# Nanobody designs against a Gp84-like domain-containing protein

The target is a Gp84-like domain-containing protein from an unclassified Fromanvirus.

Target sequence: MYQLTLTKHHDPDGTLVVTGDSITKLLEAMNEAADRHGYYTTWIEPRSHGNIFRLDDDTEPVGAWEVSKL

Starting nanobody, numbered sequentially like the target: QVQLQESGGGLVQAGGSLRLSCAASGNTSNIVIMGWYRQAPGKERELVASIMSLGGTYYADSVKGRFTISRDNAKNTVYLQMNSLKPEDTAVYYCAAIARLDGVVPGGIVDTEKYWGQGTQVTVSS

The two are predicted to dock like this:
């Protein structure tokens, strides 16, 4: 069981937590939702966390994501 | 639930330093992000810095390079090291935590709840 956390830098109240049995499926779902809403993600080694950017203005990250084992 | 206790506030001269601490207790394994907010008189509360479980940090532009957030996972405690303090940093500083609610539903969104500390006054004199 894994936990994916997504947060907005300027609005942590909008933090989302999603759980699932597969990291790959969690990250795929995150990236699909990000694309639908006009965002993209990056990762930081060892690929357990990364940044979220607006597609139309990526000068600074607008949020972050993190995946961990429950 | 989660309880937060701040410490370390006080009066300091401009250019000085303070270190704030926020100890979390209760259901601390549910915490996904902790941070510091501040509210000056007549202003809205603003996010100063935050830290996620794996160490990802965020800083407001007004404090970058001067403030450092860190955590001690074993103590469930978050710190804010404030250097090169300015009179504009005068505010009540609040610790906050966002925690997932109990109950795990595979493949689903889990609700969160936000918790606040009581606040600690930081006053920077010129």
């Amino acid at each position: 069981m894994y936990q994916l956390t997504l947060t907005k830098h300027h609005d942590p109240d909008g933090t989302l937590v999603v759980t699932g049995d597969s990291i790959t499926k969690l990250l795929e779902a995150m990236n699909e939702a990000a694309d639908r809403h006009g965002y993209y993600t990056t990762w930081i080694e060892p690929r357990s966390h990364g940044n979220i950017f607006r597609l139309d203005d990526d000068t600074e990250p607008v949020g972050a994501w993190e995946v961990s084992k429950l | 639930q989660v309880q937060l206790q701040e410490s370390g506030g006080g009066l300091v001269q401009a250019g000085g330093s303070l270190r704030l601490s926020c100890a979390a207790s209760g259901n601390t394994s549910n915490i996904v992000i902790m941070g510091w907010y501040r509210q000056a008189p007549g202003k809205e509360r603003e996010l100063v810095a935050s830290i996620m479980s794996l160490g990802g940090t965020y800083y407001a532009d007004s404090v970058k390079g001067r403030f450092t957030i860190s955590r001690d996972n074993a103590k469930n405690t978050v710190y804010l090291q404030m250097n090169s303090l300015k009179p504009e940093d005068t505010a009540v500083y609040y610790c906050a935590a966002i925690a997932r609610l109990d109950g795990v539903v595979p493949g689903g969104i889990v609700d969160t709840e936000k918790y606040w500390g009581q606040g600690t006054q930081v006053t920077v004199s010129s």

Every structure and outcome here is a computed prediction, and none rests on a binding measurement.

## CDR3 and CDR2 along the target's strands

The first design, Thr112→Pro in the binder's CDR3, ranked lower than the starting nanobody. Thr112 had rested against target Val17, and with proline the complex could not be modelled reliably. Proline restricts the backbone and removes its amide hydrogen, which may be awkward beside a target strand. The starting sequence remained the baseline.

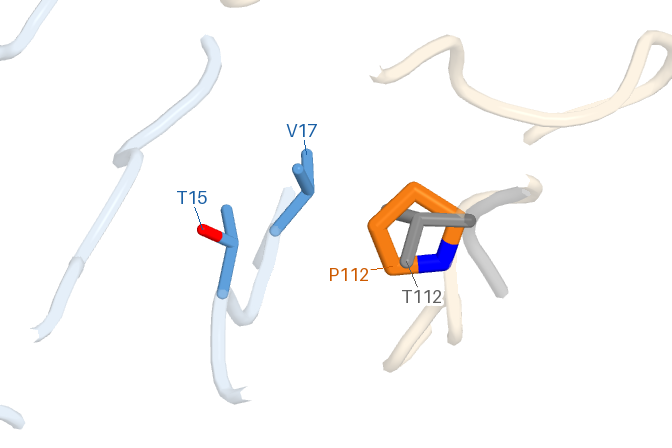
Thr112→Pro near target Thr15 and Val17, with the old side chain gray, the new one orange and target residues blue. Each close-up shows one of several predicted models, with close polar atoms joined by dashes; a bond that most other predictions lack is treated as absent in the text.

Tyr58→Ile/Ile109→Leu underperformed the baseline in silico and was dropped. In CDR2, Tyr58 had packed against target His9 and hydrogen-bonded to His10, while Ile109 in CDR3 only grazed target Val17 and Val18. No dependable pose emerged. Isoleucine has neither tyrosine's ring nor its hydroxyl, but the two substitutions could not be judged separately.

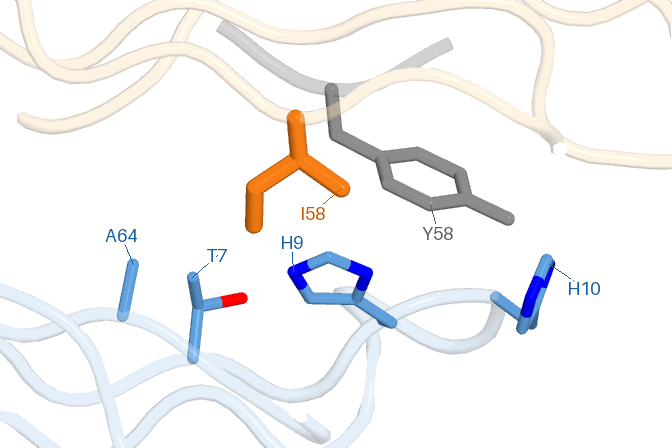
Tyr58→Ile beside target Thr7, His9, His10 and Ala64.

Ser53→Leu/Val104→Leu/Gly108→Val scored below the baseline and was not kept. The binder's Ser53 and Gly108 had made backbone hydrogen bonds to target Glu66 and Thr19, respectively, and Val104 had touched target Thr19 and Leu70. All the new side chains were larger, but the pose was too uncertain to show whether any caused crowding.

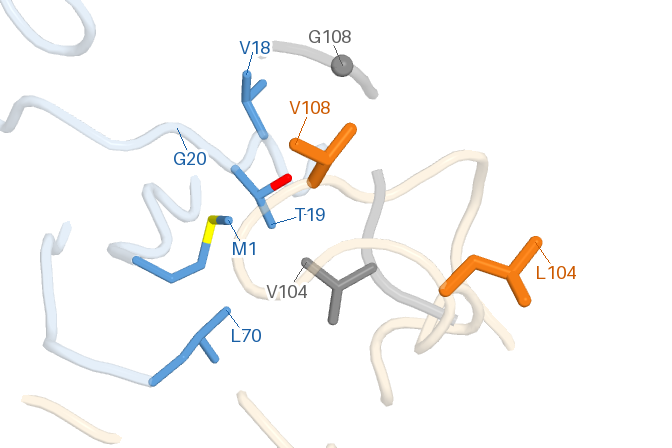
Gly108→Val and Val104→Leu, laid onto the earlier pose, near target Met1, Val18, Thr19, Gly20 and Leu70.

Ser53→Thr ranked about level with the baseline, which stayed in place. Threonine kept the hydrogen bond to target Glu66, as expected for a bond made through the binder's backbone. Elsewhere, binder Ile33 gained a contact with target Thr15, to no evident benefit.

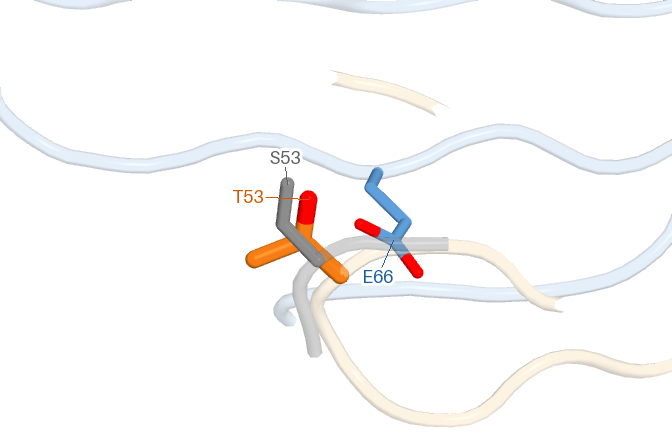
Ser53→Thr next to target Glu66.

## Contacts across the sheet and the His9 loop

Val32→Asp/Val105→Leu was a poorer predicted binder than the baseline and was discarded. Val32 in CDR1 had lain against target Thr5 and Val17, and the backbone of Val105 had bonded to target Thr19. The variant's placement was uncertain. Burying a charge against a largely nonpolar patch is a plausible cost, though Leu105 may also have contributed.

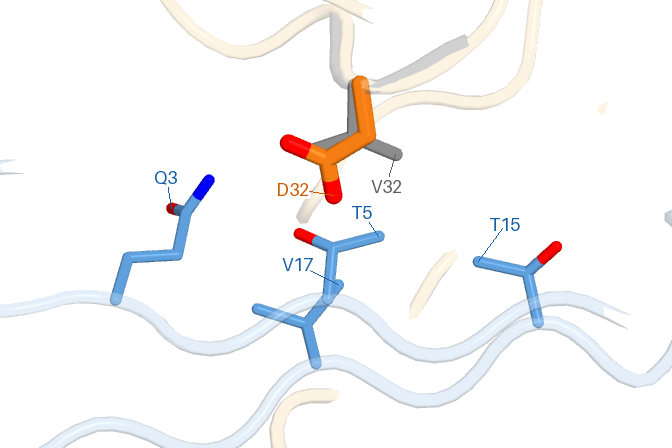
Val32→Asp, laid onto the earlier pose, near target Gln3, Thr5, Thr15 and Val17.

Tyr58→His also fell below the baseline and was set aside. No reliable pose replaced the one in which tyrosine met target His9 and His10. Histidine is aromatic and can form hydrogen bonds, so this single substitution suggests that tyrosine's greater reach or larger nonpolar surface mattered.

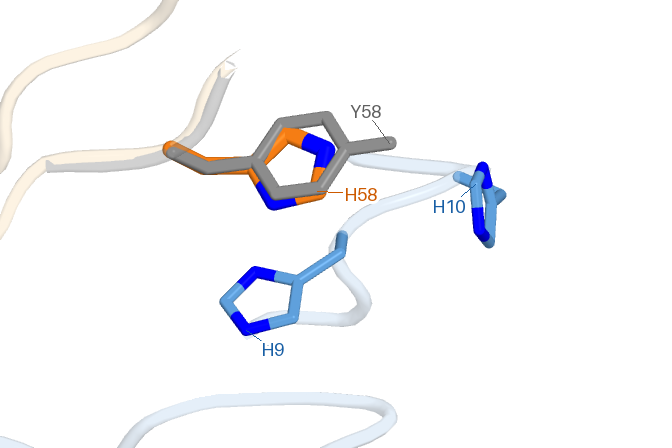
Tyr58→His, laid onto the earlier pose, beside target His9 and His10.

Ser53→Tyr made no clear difference to the ranking and was not adopted. The backbone bond to target Glu66 survived even this large side chain. Binder Ile33 reached target Thr15, while binder Val104 lost target Leu70 and Val105 lost its bond to target Thr19, so those CDR3 contacts appeared dispensable.

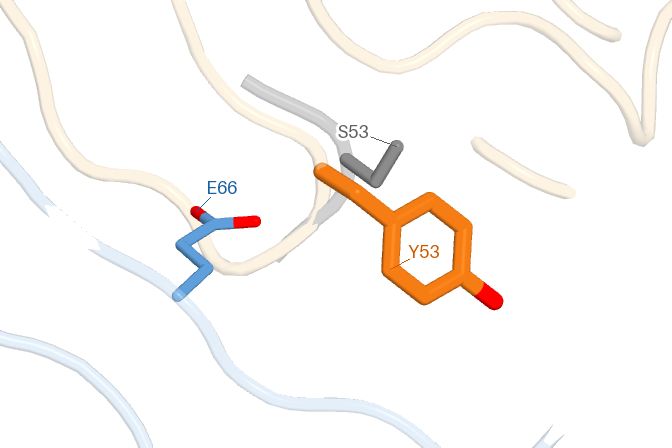
Ser53→Tyr next to target Glu66.

Gly107→Gln/Ile109→Leu/Lys114→Leu underperformed in silico, leaving the baseline unchanged. Gly107 had paired backbone to backbone with target Thr19, Ile109 had brushed target Val17 and Val18, and Lys114 had formed a salt bridge with target Asp13. With no trustworthy pose, the cause remained open: leucine cannot supply that salt bridge, and glutamine may have strained the loop.

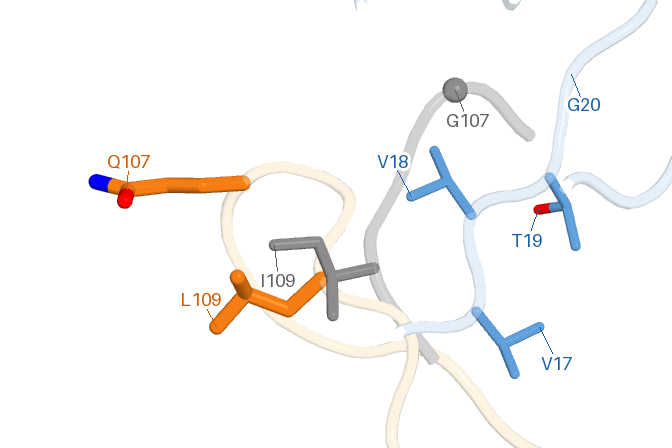
Ile109→Leu and Gly107→Gln, laid onto the earlier pose, near target Val17, Val18, Thr19 and Gly20.

## CDR2 around the Glu66 strand

Gly56→Met outperformed the baseline in silico and replaced it. Glycine had made no steady contact, whereas methionine lay against target Ile44, His49, Gly50, Ala64 and Glu66. The backbones of binder Met56 and Gly55 both gained hydrogen bonds to target Glu66, and binder Ile33 touched target Thr15. The long, flexible side chain probably filled unused surface and steadied CDR2.

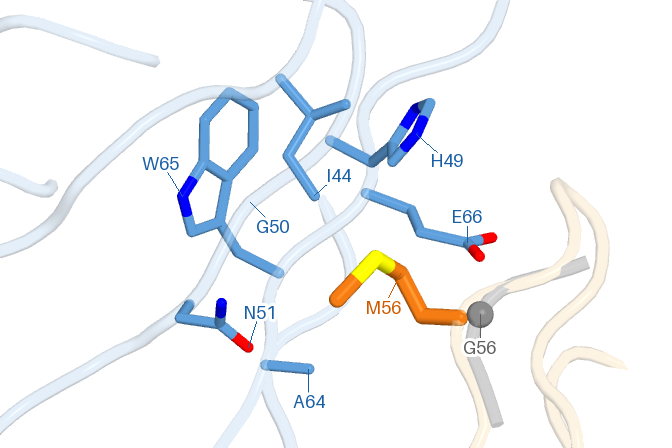
Gly56→Met among target Ile44, His49, Gly50, Asn51, Ala64, Trp65 and Glu66.

Ser53→Gly/Tyr58→Arg/Arg100→Lys scored far below the new baseline and was rejected. Ser53 had bonded to target Glu66, Tyr58 had leaned on target His9, and Arg100 in CDR3 had hydrogen-bonded to target Gln3. The variant could not be placed with confidence. The result fitted the earlier losses on replacing Tyr58, although a looser CDR2 or the shorter lysine could share responsibility.

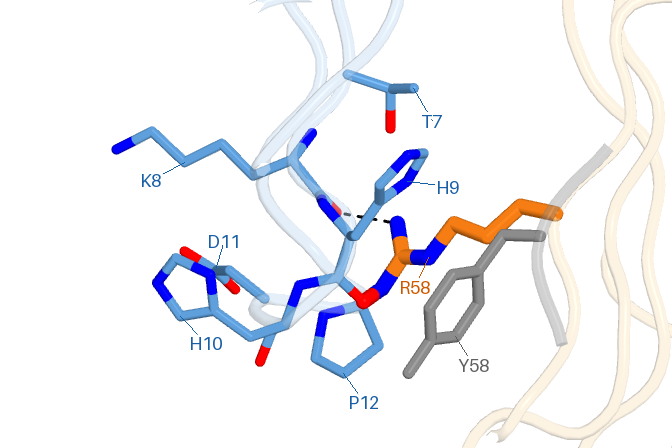
Tyr58→Arg beside target Thr7, Lys8, His9, His10, Asp11 and Pro12.

## CDR3 from the Pro12 loop to the helix

Ile98→Gln/Asp111→Pro ranked higher and became the baseline. Isoleucine had touched target Pro12 and Thr15, and glutamine kept only Thr15; position 111 made no steady contact in either form. Binder Arg100, Pro106 and Gly107 gained contacts with target Gln3, Met1 and Thr19, respectively. Binder Ile33 and Leu47 lost contacts, and Lys114 lost its salt bridge. These exchanges did not clearly explain the gain, though proline may have stiffened CDR3 favorably.

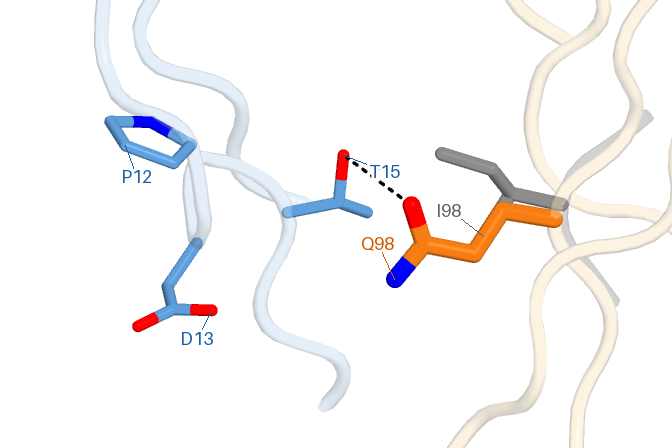
Ile98→Gln near target Pro12, Asp13 and Thr15.

Met34→Thr/Gln98→Ile scored about the same as the baseline and was not carried forward. Neither residue at position 34 engaged the target steadily. Ile98 recovered target Pro12 and the binder's Lys114 salt bridge returned, while binder Arg100 and Pro106 lost packing. This hinted that Pro111 had mattered more than Gln98, with Thr34 complicating the comparison.

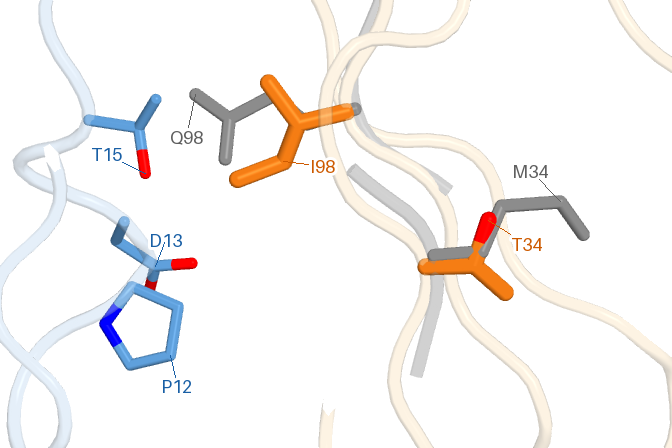
Gln98→Ile and Met34→Thr, with target Pro12, Asp13 and Thr15.

Gly108→Val/Ile109→Phe/Val110→Gln was a better predicted binder and took over as the baseline. Ile109 had touched target Leu16, but phenylalanine extended to Leu6, Val18 and the helix residue Ala29 as well. Val108 gave up glycine's backbone bond to target Thr19, while binder Gly107 paired with that residue. Gln110 kept the backbone pairing with target Val17 but lost valine's packing, and binder Gln98 gained a bond to the target Pro12 backbone. Burial of the aromatic ring was the likeliest benefit, although it was not isolated.

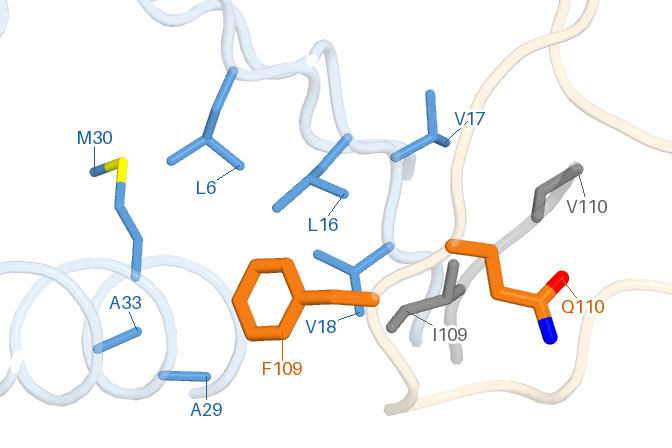
Ile109→Phe and Val110→Gln near target Leu6, Leu16, Val17, Val18, Ala29, Met30 and Ala33.

## The sheet face and its flanking surfaces

Met52→Arg/Phe109→Ile ranked far lower, and the baseline was retained. Met52 in CDR2 had covered target Thr5, Thr7, Ala64, Trp65 and Glu66. Arginine hydrogen-bonded to target Thr7 and His9 but packed only against Glu66, and binder Gly55 and Met56 lost their bonds to that glutamate. Ile109 reached only target Leu16 and Val18. New polar contacts apparently could not offset the packing lost at both sites.

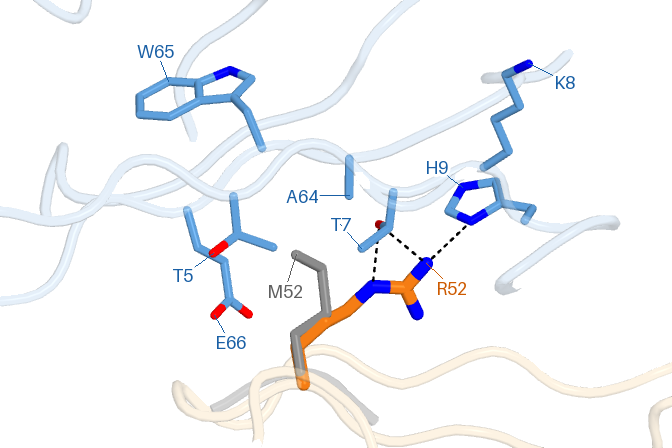
Met52→Arg among target Thr5, Thr7, Lys8, His9, Ala64, Trp65 and Glu66.

Ile33→Leu in CDR1 scored above the baseline and was carried forward. The side chain's contact shifted from target Thr7 to Pro12. Binder Leu47 also met target Pro12 as binder Tyr37 left it, Thr112 bonded to the target Thr15 backbone as Gln98 lost a bond to that residue, and Lys114 touched target Asp13. Since the two side chains are isomers, shape probably accounted for the better fit.

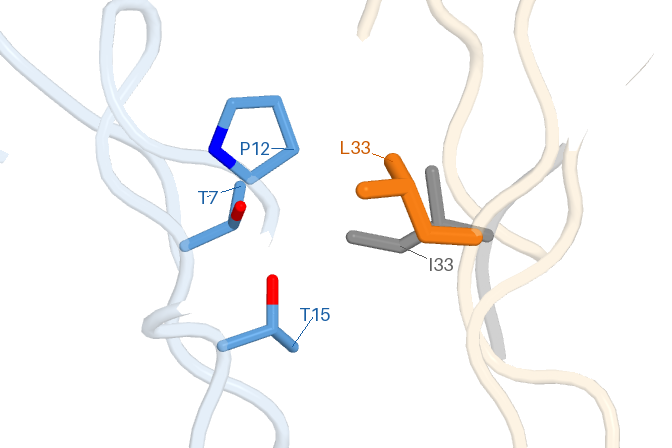
Ile33→Leu near target Thr7, Pro12 and Thr15.

Met34→Thr/Ser53→Leu outperformed that design in silico and became the baseline. Position 34 still made no steady contact, and Leu53 kept serine's backbone bond to target Glu66. The one addition was a backbone pairing between binder Thr112 and target Thr15. The local contacts did not explain the gain, which may have come from changes in loop shape.

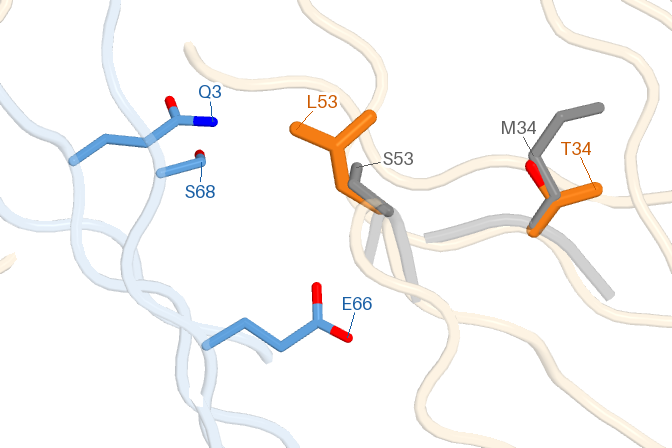
Ser53→Leu and Met34→Thr, with target Gln3, Glu66 and Ser68.

Met56→Gly/Phe109→Ile was a far poorer predicted binder and was abandoned. Gly56 only skimmed target Glu66, giving up methionine's contacts and backbone bond, and binder Gly55 lost its bond too. Ile109 kept target Leu16 and Val18 but fell short of Leu6, Ala29 and Ala33. The drop supported the joint value of the two large side chains without showing each one's share.

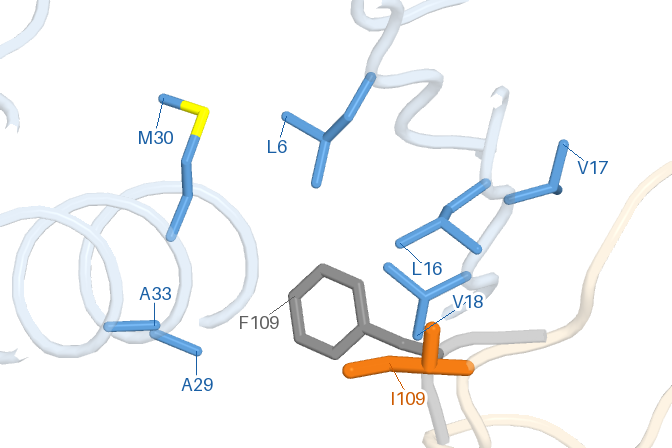
Phe109→Ile among target Leu6, Leu16, Val17, Val18, Ala29, Met30 and Ala33.

Val32→Thr/Met52→Trp ranked below the baseline and was not kept. Thr32 held target Thr5 but lost Val17. Trp52 touched the same target residues as methionine, yet binder Gly55 lost its bond to target Glu66, Met56 left target Ile44, and Leu33 left target Pro12. Despite some new contacts elsewhere, the rigid ring may have displaced its neighbors, or the more polar Thr32 may have fitted less well.

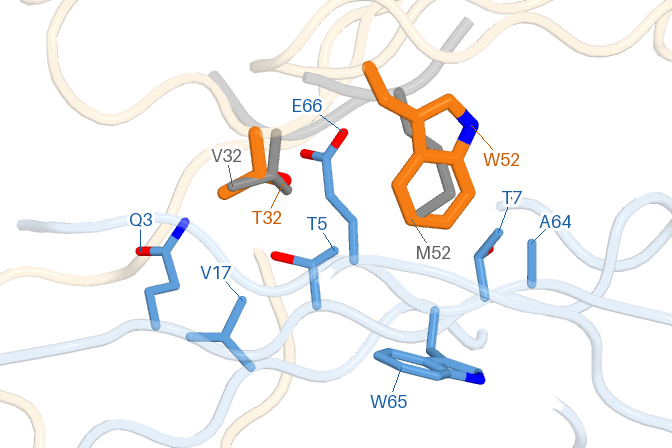
Met52→Trp and Val32→Thr near target Gln3, Thr5, Thr7, Val17, Ala64, Trp65 and Glu66.

## The complete interface

The best design overall was the baseline established by Met34→Thr/Ser53→Leu. It carried Ile33→Leu/Met34→Thr/Ser53→Leu/Gly56→Met/Ile98→Gln/Gly108→Val/Ile109→Phe/Val110→Gln/Asp111→Pro, ranked far higher than the starting nanobody, and had a confidently predicted interface.

Final sequence: QVQLQESGGGLVQAGGSLRLSCAASGNTSNIVLTGWYRQAPGKERELVASIMLLGMTYYADSVKGRFTISRDNAKNTVYLQMNSLKPEDTAVYYCAAQARLDGVVPGVFQPTEKYWGQGTQVTVSS

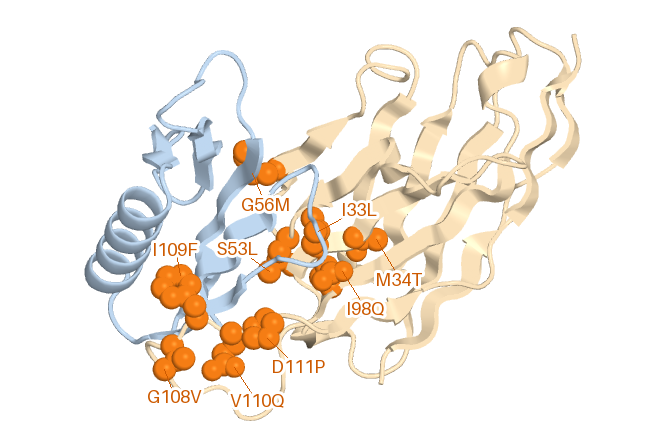
The final complex, with the target pale blue, the binder pale orange and side chains that differ from the start as orange spheres.

## What the target wants from a binder

The predictions favor hydrophobic side chains fitted around two sets of backbone hydrogen bonds. In CDR2, the backbone of positions 53 to 56 bonds to target Glu66. Flexible Met52 covers the sheet, and Met56 reaches toward target Ile44 and Ala64. In CDR3, the backbones of Gly107, Gln110 and Thr112 pair with target Thr19, Val17 and Thr15, while aromatic Phe109 sits between the target's strands and helix.

Around these, the models prefer a small nonpolar Val32 against target Thr5 and Val17, Leu33 against target Pro12, and Tyr58 against target His9. Binder Arg100 and Lys114 provide polar links to target Gln3 and Asp13, though neither was tested alone. Position 53 accepted side chains of quite different sizes, and position 98 appeared to tolerate isoleucine or glutamine.

The predictions argue most directly against Pro112, His58 and a return to Gly56. Evidence from combined substitutions also discourages other replacements of Tyr58, a polar residue at 32, arginine or tryptophan at 52, and a smaller side chain at 109.